Scientist: The surface this binder covers is mostly helical, with some adjoining loops, and mixes hydrophobic side chains with polar and acidic ones. It belongs to UDP-N-acetylglucosamine transferase subunit ALG13, from Kickxellaceae.

The target sequence is: MSVYVTVGTTGFDELIRTVSTRAFLQCLAARGFRRLCVQYGTSEEEFAQPRTESDAFGIAIESFDYTSHPQNYVEQADLVICHAGTGSILEALHSRKPTIVVVNRGLMDNHQCEIAQELARRGYLVAAEPCGLAEAISSGEYARLEPYPNANPQPIGEMLDEETTPL

The starting minibinder, of 86 residues, is: MSKMEELLKEAEKLKEEYKKNPNDREKRYEILKKMLKISIILMEEGTDEEFDKFLSIFISTLSPPNATRLFIHVMNPYGIKEFLNQ

Computed backbone of the complex, before any changes:
């Protein structure tokens, strides 16, 4: 089983630091994950890859800064851990992959956080802060998510009809 | 100016046109369809930051109840594509 971690183009230092820890690797191994792929963006300095810890847990680690083909990594993953970028969330959900979205602590009134929280409320993904990521892995809640809805044009038409009705 | 920046400027113009035409249902409907088309392009070709800027414009265009519903519909681009092709 494999995990794909992605932070988009601008990076996410706290998330990358968290996924570099022994505690995180131990939680992954306990859940049967044996491969970890980390796309770290601009957060390279935060990615300390302790080879001894990865070998002790039997986890093969791959990492890189950017890819033009993120869908290949998502499709190969059994769990996606992503920043709250809307494009990254959609790619994971449409690939039917269990998803944990890590929100940036201290963000205020951010529609990314609102989107992640609403999807979590509906049961389509797990939303966590970096400090809660190891617990989110250990809980296994990501394995019990609701299926993300199939494409349906009818609710879109209904929304547009309601929105354009004169006040 | 990049293609994505041009689309973001187009979205701002559409928002202004939408607010200027509160009683022209057909024009408002066509404006919202153009917004949906832009959302697909930015989602597929734009950065997360560019798409998030667009979402702020689109959300502020809509009435509060439908701004909430937009999150679900924007999160399902295949439904948007099917709707636009009808």
């Amino acid at each position: 089983m494999s995990v794909y971690v992605t932070v988009g183009t601008t990076g996410f230092d706290e998330l990358i630091r968290t996924v570099s820890t022994r505690a995180f690797l131990q939680c992954l191994a306990a859940r049967g994950f044996r491969r970890l792929c980390v796309q770290y963006g601009t957060s390279e300095e935060e990615f300390a890859q302790p080879r001894t810890e990865s070998d002790a847990f039997g986890i093969a680690i791959e990492s890189f800064d950017y890819t033009s083909h993120p869908q290949n990594y998502v499709e190969q993953a059994d769990l996606v851990i992503c920043h709250a970028g809307t494009g990254s969330i959609l790619e994971a959900l449409h690939s039917r992959k269990p998803t944990i979205v890590v929100v940036n602590r201290g963000l205020m009134d951010n529609h990314q956080c609102e989107i992640a929280q609403e999807l979590a409320r509906r049961g389509y993904l797990v939303a966590a802060e970096p400090c809660g990521l190891a617990e989110a892995i250990s809980s296994g809640e990501y394995a019990r998510l609701e299926p993300y809805p199939n494409a349906n044009p009818q609710p879109i038409g209904e929304m547009l009809d309601e929105e354009t009705t004169p006040l | 100016m990049s293609k994505m920046e041009e689309l973001l400027k187009e979205a701002e113009k559409l928002k202004e046109e939408y607010k200027k035409n509160p009683n022209d249902r057909e024009k408002r409907y066509e404006i919202l369809k153009k917004m949906l088309k832009i959302s697909i392009i930015l989602m597929e070709e734009g950065t997360d930051e560019e798409f998030d800027k667009f979402l702020s414009i689109f959300i502020s265009t809509l009435s509060p109840p439908n701004a909430t519903r937009l999150f679900i519909h924007v999160m399902n681009p295949y439904g948007i594509k099917e709707f636009l092709n009808q």

Colleague: Every structure and outcome we discuss is computed by a prediction model, not measured in an assay.

Scientist: In the binder's third helix, D52 hydrogen-bonds to target T86 and Q112. What would you anticipate from D52E?

Colleague: Essentially no change in predicted binding. The longer glutamate keeps the bond to Q112 and loses the one to T86, which suggests some latitude here. The starting design remains the current lead.

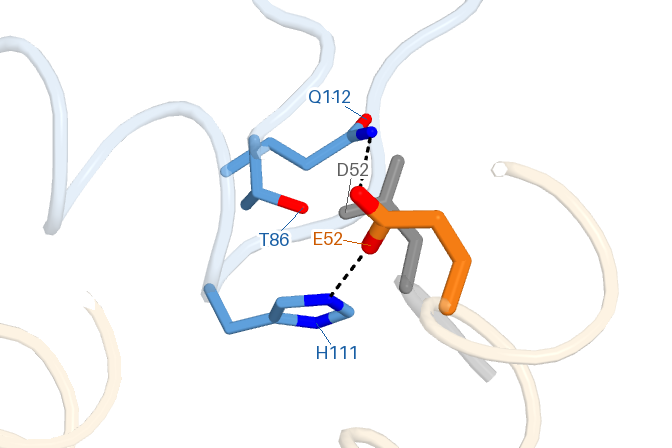
D52E beside target T86, H111 and Q112, with the old side chain gray, the new one orange and target residues blue. Throughout, dashed lines are the polar contacts of just the one model drawn; a bond that most other predictions lack is treated as absent in the text.

Scientist: Binder I59, in helix 3, rests against target H111. M75, in helix 4, contacts target T86, I89, L90 and I115, while its backbone bonds to H94 and Y148. Is I59E+M75I an upgrade or a downgrade?

Colleague: A predicted upgrade, and it becomes the current lead. E59 adds a hydrogen bond to target H111, while I75 retains only L90. A polar partner may suit the histidine, but the mutations arrive together, so neither can take the credit.

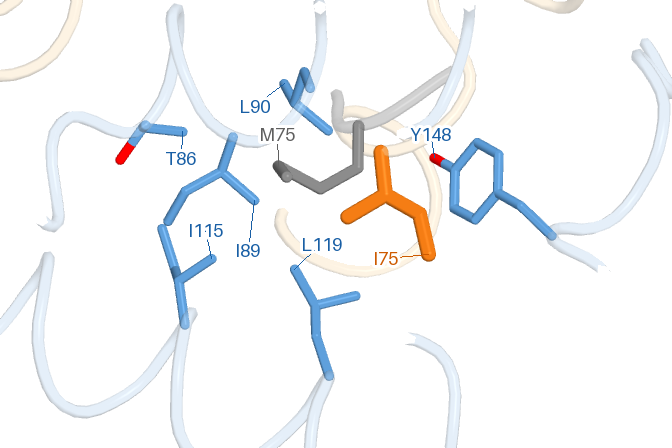
M75I with target T86, I89, L90, I115, L119 and Y148.

Scientist: I38, in binder helix 2, has no steady contact with the target. Is I38L likely to gain or lose affinity?

Colleague: Likely neither; predicted affinity holds. Leucine makes no steady contact either, as you might expect of a conservative swap away from the interface. I38 stays.

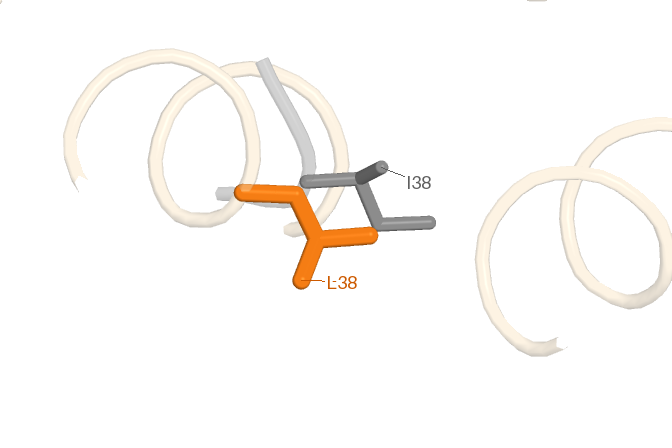
I38L, with no target residue near enough to draw.

Scientist: In binder helix 4, P77 lies against target H94, and G79 grazes A151, N152, P153 and I156. Would P77N+G79I disrupt binding?

Colleague: Yes, severely in the prediction, and the pair is dropped. The binder can't be placed with confidence, so there are no new contacts to interpret. Isoleucine may crowd a spot where glycine fits, but this step can't separate that from an effect of the asparagine.

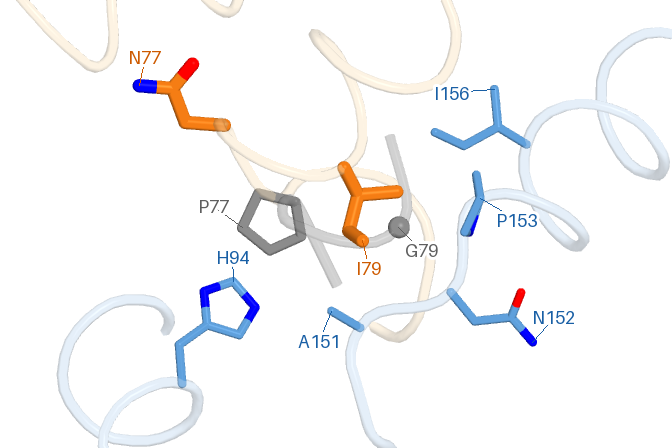
P77N+G79I with target H94, A151, N152, P153 and I156.

Scientist: Binder Y78 also leans on target H94. I only have budget for variants expected to improve binding. Does Y78Q qualify?

Colleague: It doesn't; computed binding is flat, and Y78 stays. Glutamine touches target A151 instead, so the ring's contact with H94 seems dispensable in this design.

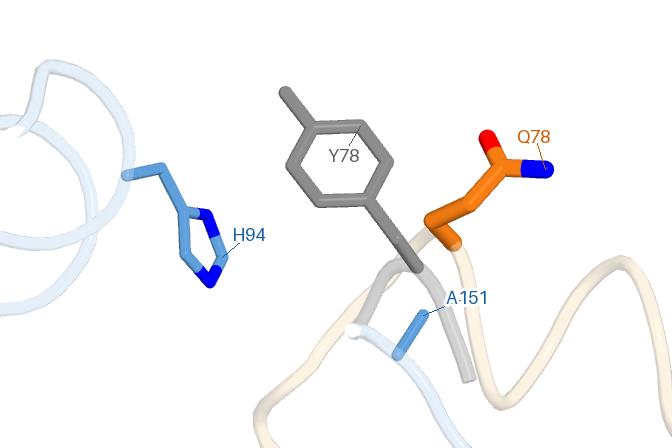
Y78Q with target H94 and A151.

Scientist: L62, in the loop after binder helix 3, touches target E163. Does L62K damage binding?

Colleague: It doesn't; modelled binding is stable. Despite its positive charge, lysine finds no steady partner. Elsewhere, binder Y18 loses target E163 while binder R25 gains a salt bridge to D161, and such shifts may cancel out. The mutation isn't kept.

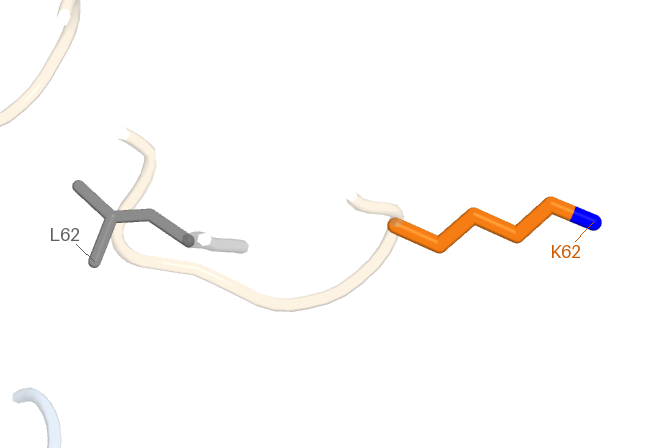
L62K, with the old binder laid onto the new pose and no target residue near enough to draw.

Scientist: Back in binder helix 4, N76 sits against target A151. What would you expect from N76K?

Colleague: About the same predicted binding, so N76 remains. The lysine only brushes target Y148 and P149, and apparently has no acidic partner to reward its charge.

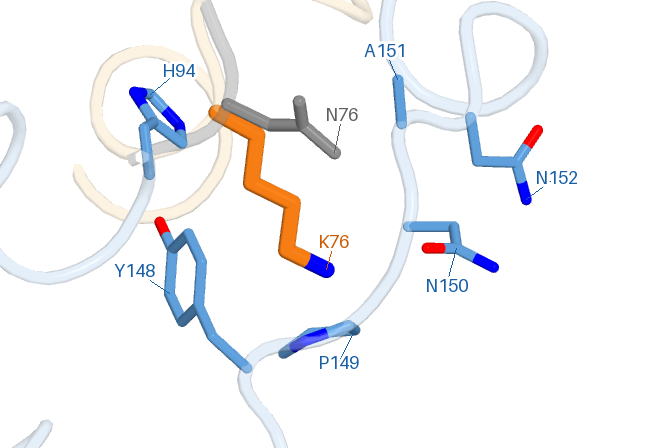
N76K with target H94, Y148, P149, N150, A151 and N152.

Scientist: Binder P77 still rests on target H94. Is P77M an upgrade or a downgrade?

Colleague: A large predicted upgrade, and it joins the current lead. Methionine reaches target L90. Binder F51 also gains L90, and binder N76 bonds to the backbone of target N152, though some contacts elsewhere are lost. A flexible hydrophobic side chain plausibly suits that leucine. Removing proline may also ease the helix, but that wasn't enough in P77N+G79I.

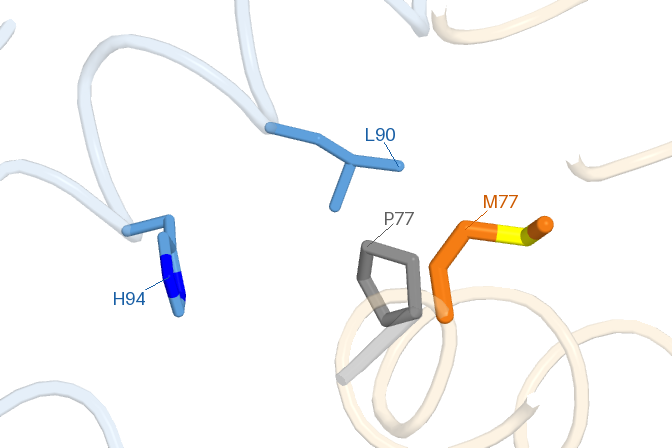
P77M with target L90 and H94.

Scientist: Near the end of binder helix 4, F83 lies across target P153, I156, G157 and L160. Would F83N gain or lose affinity?

Colleague: It is predicted to lose a great deal, and F83 stays. No reliable bound arrangement emerges. A small polar amide probably can't replace a broad ring on this hydrophobic patch.

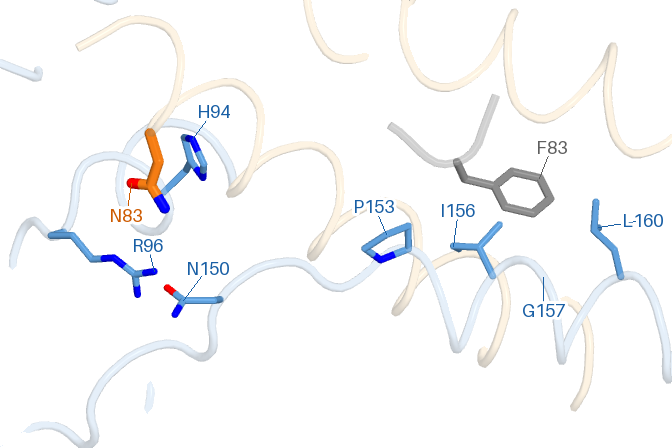
F83N laid onto the earlier design's pose, with target residues including P153, I156, G157 and L160.

Scientist: M43, in binder helix 2, just grazes target L90. D48, in helix 3, hydrogen-bonds to target H83 and S88 and to the backbone of G87 and S88. Would M43L+D48F disrupt binding?

Colleague: Yes, predicted binding falls sharply, and both are discarded. L43 settles against target L90, but F48 merely rests on G87, without the hydrogen bonds. Aspartate suits the exposed backbone amides at the start of a helix, so its loss is the likelier cause, though neither mutation is tried alone.

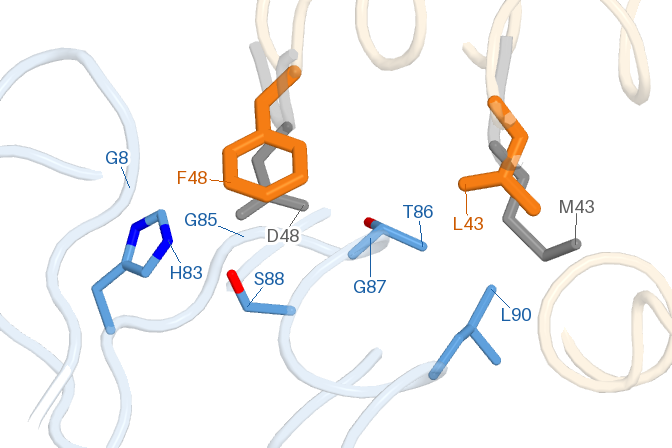
M43L+D48F with target residues including H83, G87, S88 and L90.

Scientist: F51, in binder helix 3, covers target T86, G87 and L90. If I'm paying only for expected gains, does F51N qualify?

Colleague: It doesn't; computed binding drops steeply, so F51 stays. Asparagine only skims target Q112, and new hydrogen bonds from binder D48 and D52 don't compensate. The ring's nonpolar bulk seems to matter here.

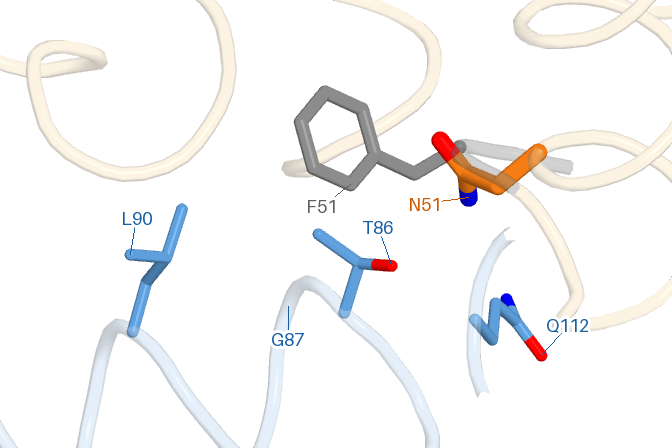
F51N with target T86, G87, L90 and Q112.

Scientist: Binder M43 still hardly reaches target L90. Does M43F damage binding?

Colleague: It doesn't; predicted binding improves, and the mutation enters the current lead. F43 contacts target G87 and L90, while binder F51 gives up L90. The ring may fill the space over the glycine, which has no side chain. Leucine reaches L90 too, but its pairing with D48F prevents a fair comparison.

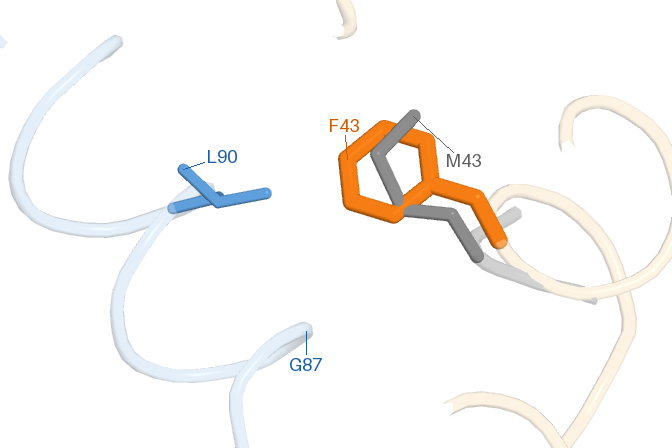
M43F with target G87 and L90.

Scientist: Binder F83 continues to cover target P153, I156, G157 and L160. What would you anticipate from F83Y?

Colleague: Essentially no change in modelled binding, so F83 is retained. Tyrosine covers the same residues. Set beside F83N, this suggests that the ring is what counts and a hydroxyl is tolerated.

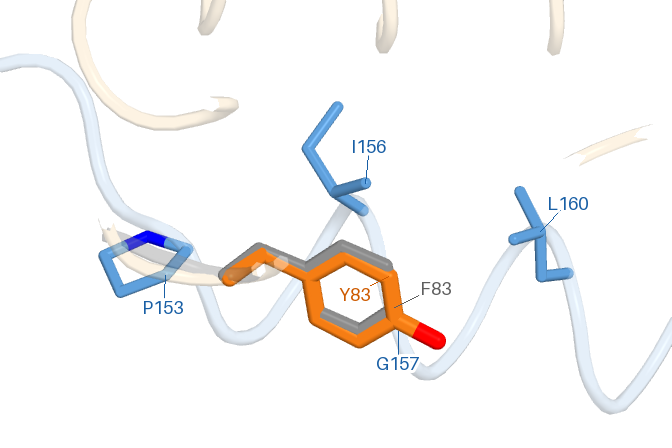
F83Y with target P153, I156, G157 and L160.

Scientist: The backbone of binder loop residue S63 hydrogen-bonds to target E163. Is S63N an upgrade or a downgrade?

Colleague: Neither; the prediction is a sideways move, and it isn't adopted. N63 makes only glancing contact with E163, so that bond appears to contribute little.

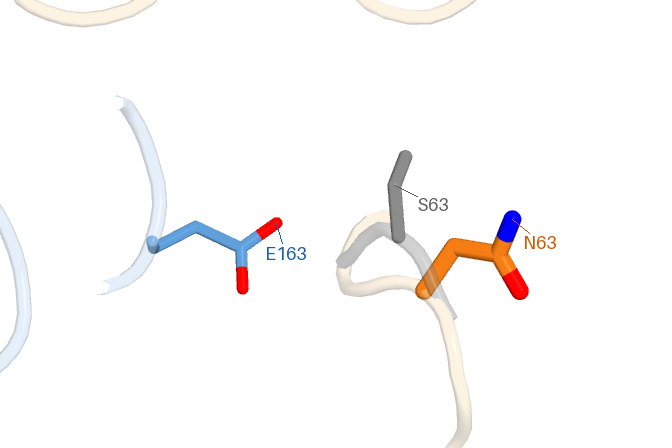
S63N with target E163.

Scientist: E49, in binder helix 3, hydrogen-bonds to T9 and T10 in a target loop. Is E49N likely to gain or lose affinity?

Colleague: Affinity is expected to hold, and E49 stays. The shorter asparagine scarcely reaches those threonines. Perhaps water replaces the lost bonds at little cost.

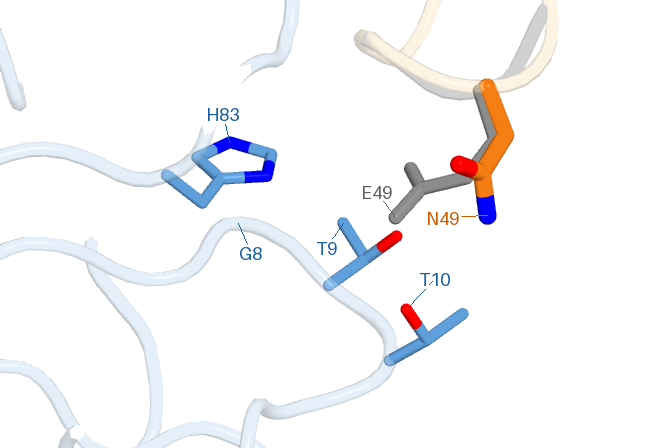
E49N with target G8, T9, T10 and H83.

Scientist: K33, in binder helix 2, lightly brushes target L160. Would K33T disrupt binding?

Colleague: No, predicted binding looks undisturbed. Threonine's contact with L160 is just as faint, suggesting a peripheral position. The current lead is unchanged.

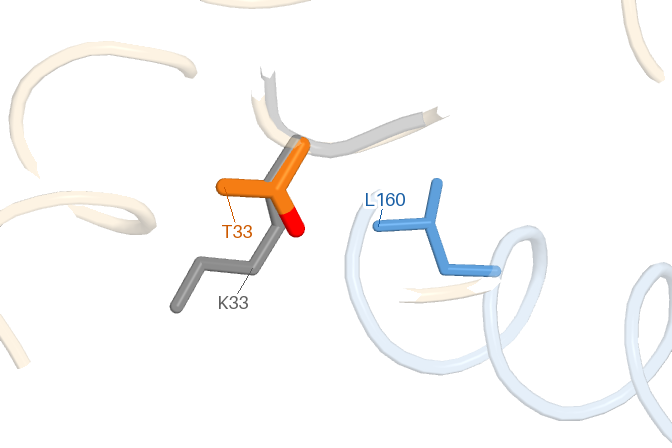
K33T with target L160.

Scientist: E82, in binder helix 4, rests on target P153. Does E82P earn a place in my budget?

Colleague: It doesn't; computed binding is level, and E82 stays. Proline keeps the contact with P153. It often disturbs helices, but may be tolerated this near the end of one.

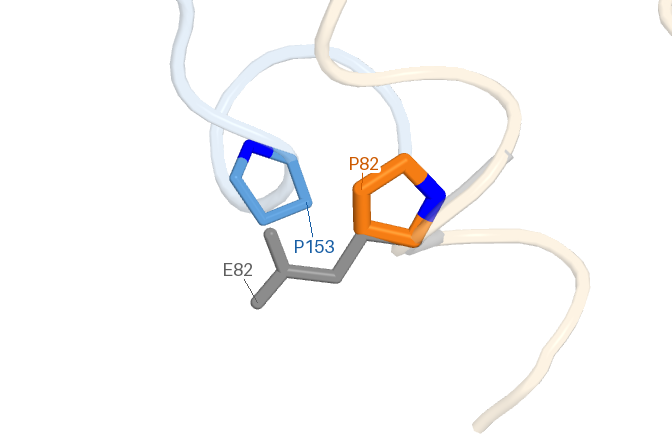
E82P with target P153.

Scientist: Which design comes out best overall?

Colleague: The one carrying M43F+I59E+M75I+P77M. It is predicted to bind far better than the start, with a confidently modelled interface.

Its sequence is: MSKMEELLKEAEKLKEEYKKNPNDREKRYEILKKMLKISIILFEEGTDEEFDKFLSIFESTLSPPNATRLFIHVINMYGIKEFLNQ

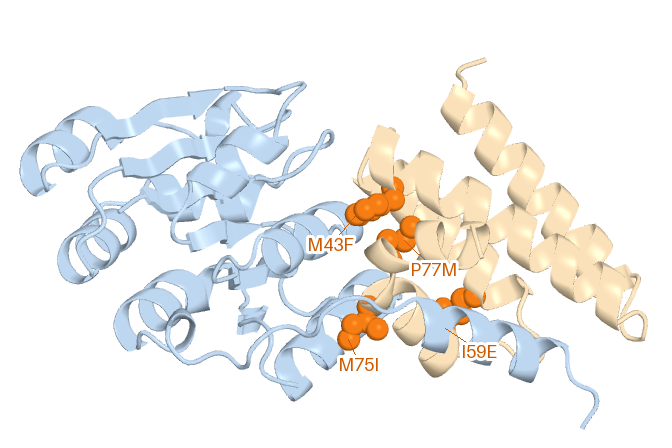
The whole final complex, with the target pale blue, the binder pale orange and side chains that differ from the start as orange spheres.

Scientist: So what does this target want from a binder?

Colleague: The predictions favor hydrophobic cover on two patches. Around target T86, G87 and L90, that means aromatic rings at binder positions 43 and 51 and methionine at 77. Over target P153, I156, G157 and L160, it means phenylalanine or tyrosine at binder position 83. They also seem to favor binder D48 as a polar anchor at target H83, G87 and S88, though that evidence comes from a paired step.

Binder E59 and I75 are supported only as a pair, and their final contacts don't clearly explain the gain: I75 has moved to target Y148 and P149, and E59 sits near the like charge of target E114. The substitutions tried at binder 33, 38, 49, 52, 62, 63, 76, 78 and 82 make little predicted difference. The changes to avoid are shrinking the rings at 51 or 83 to a small polar side chain, and the combinations M43L+D48F and P77N+G79I.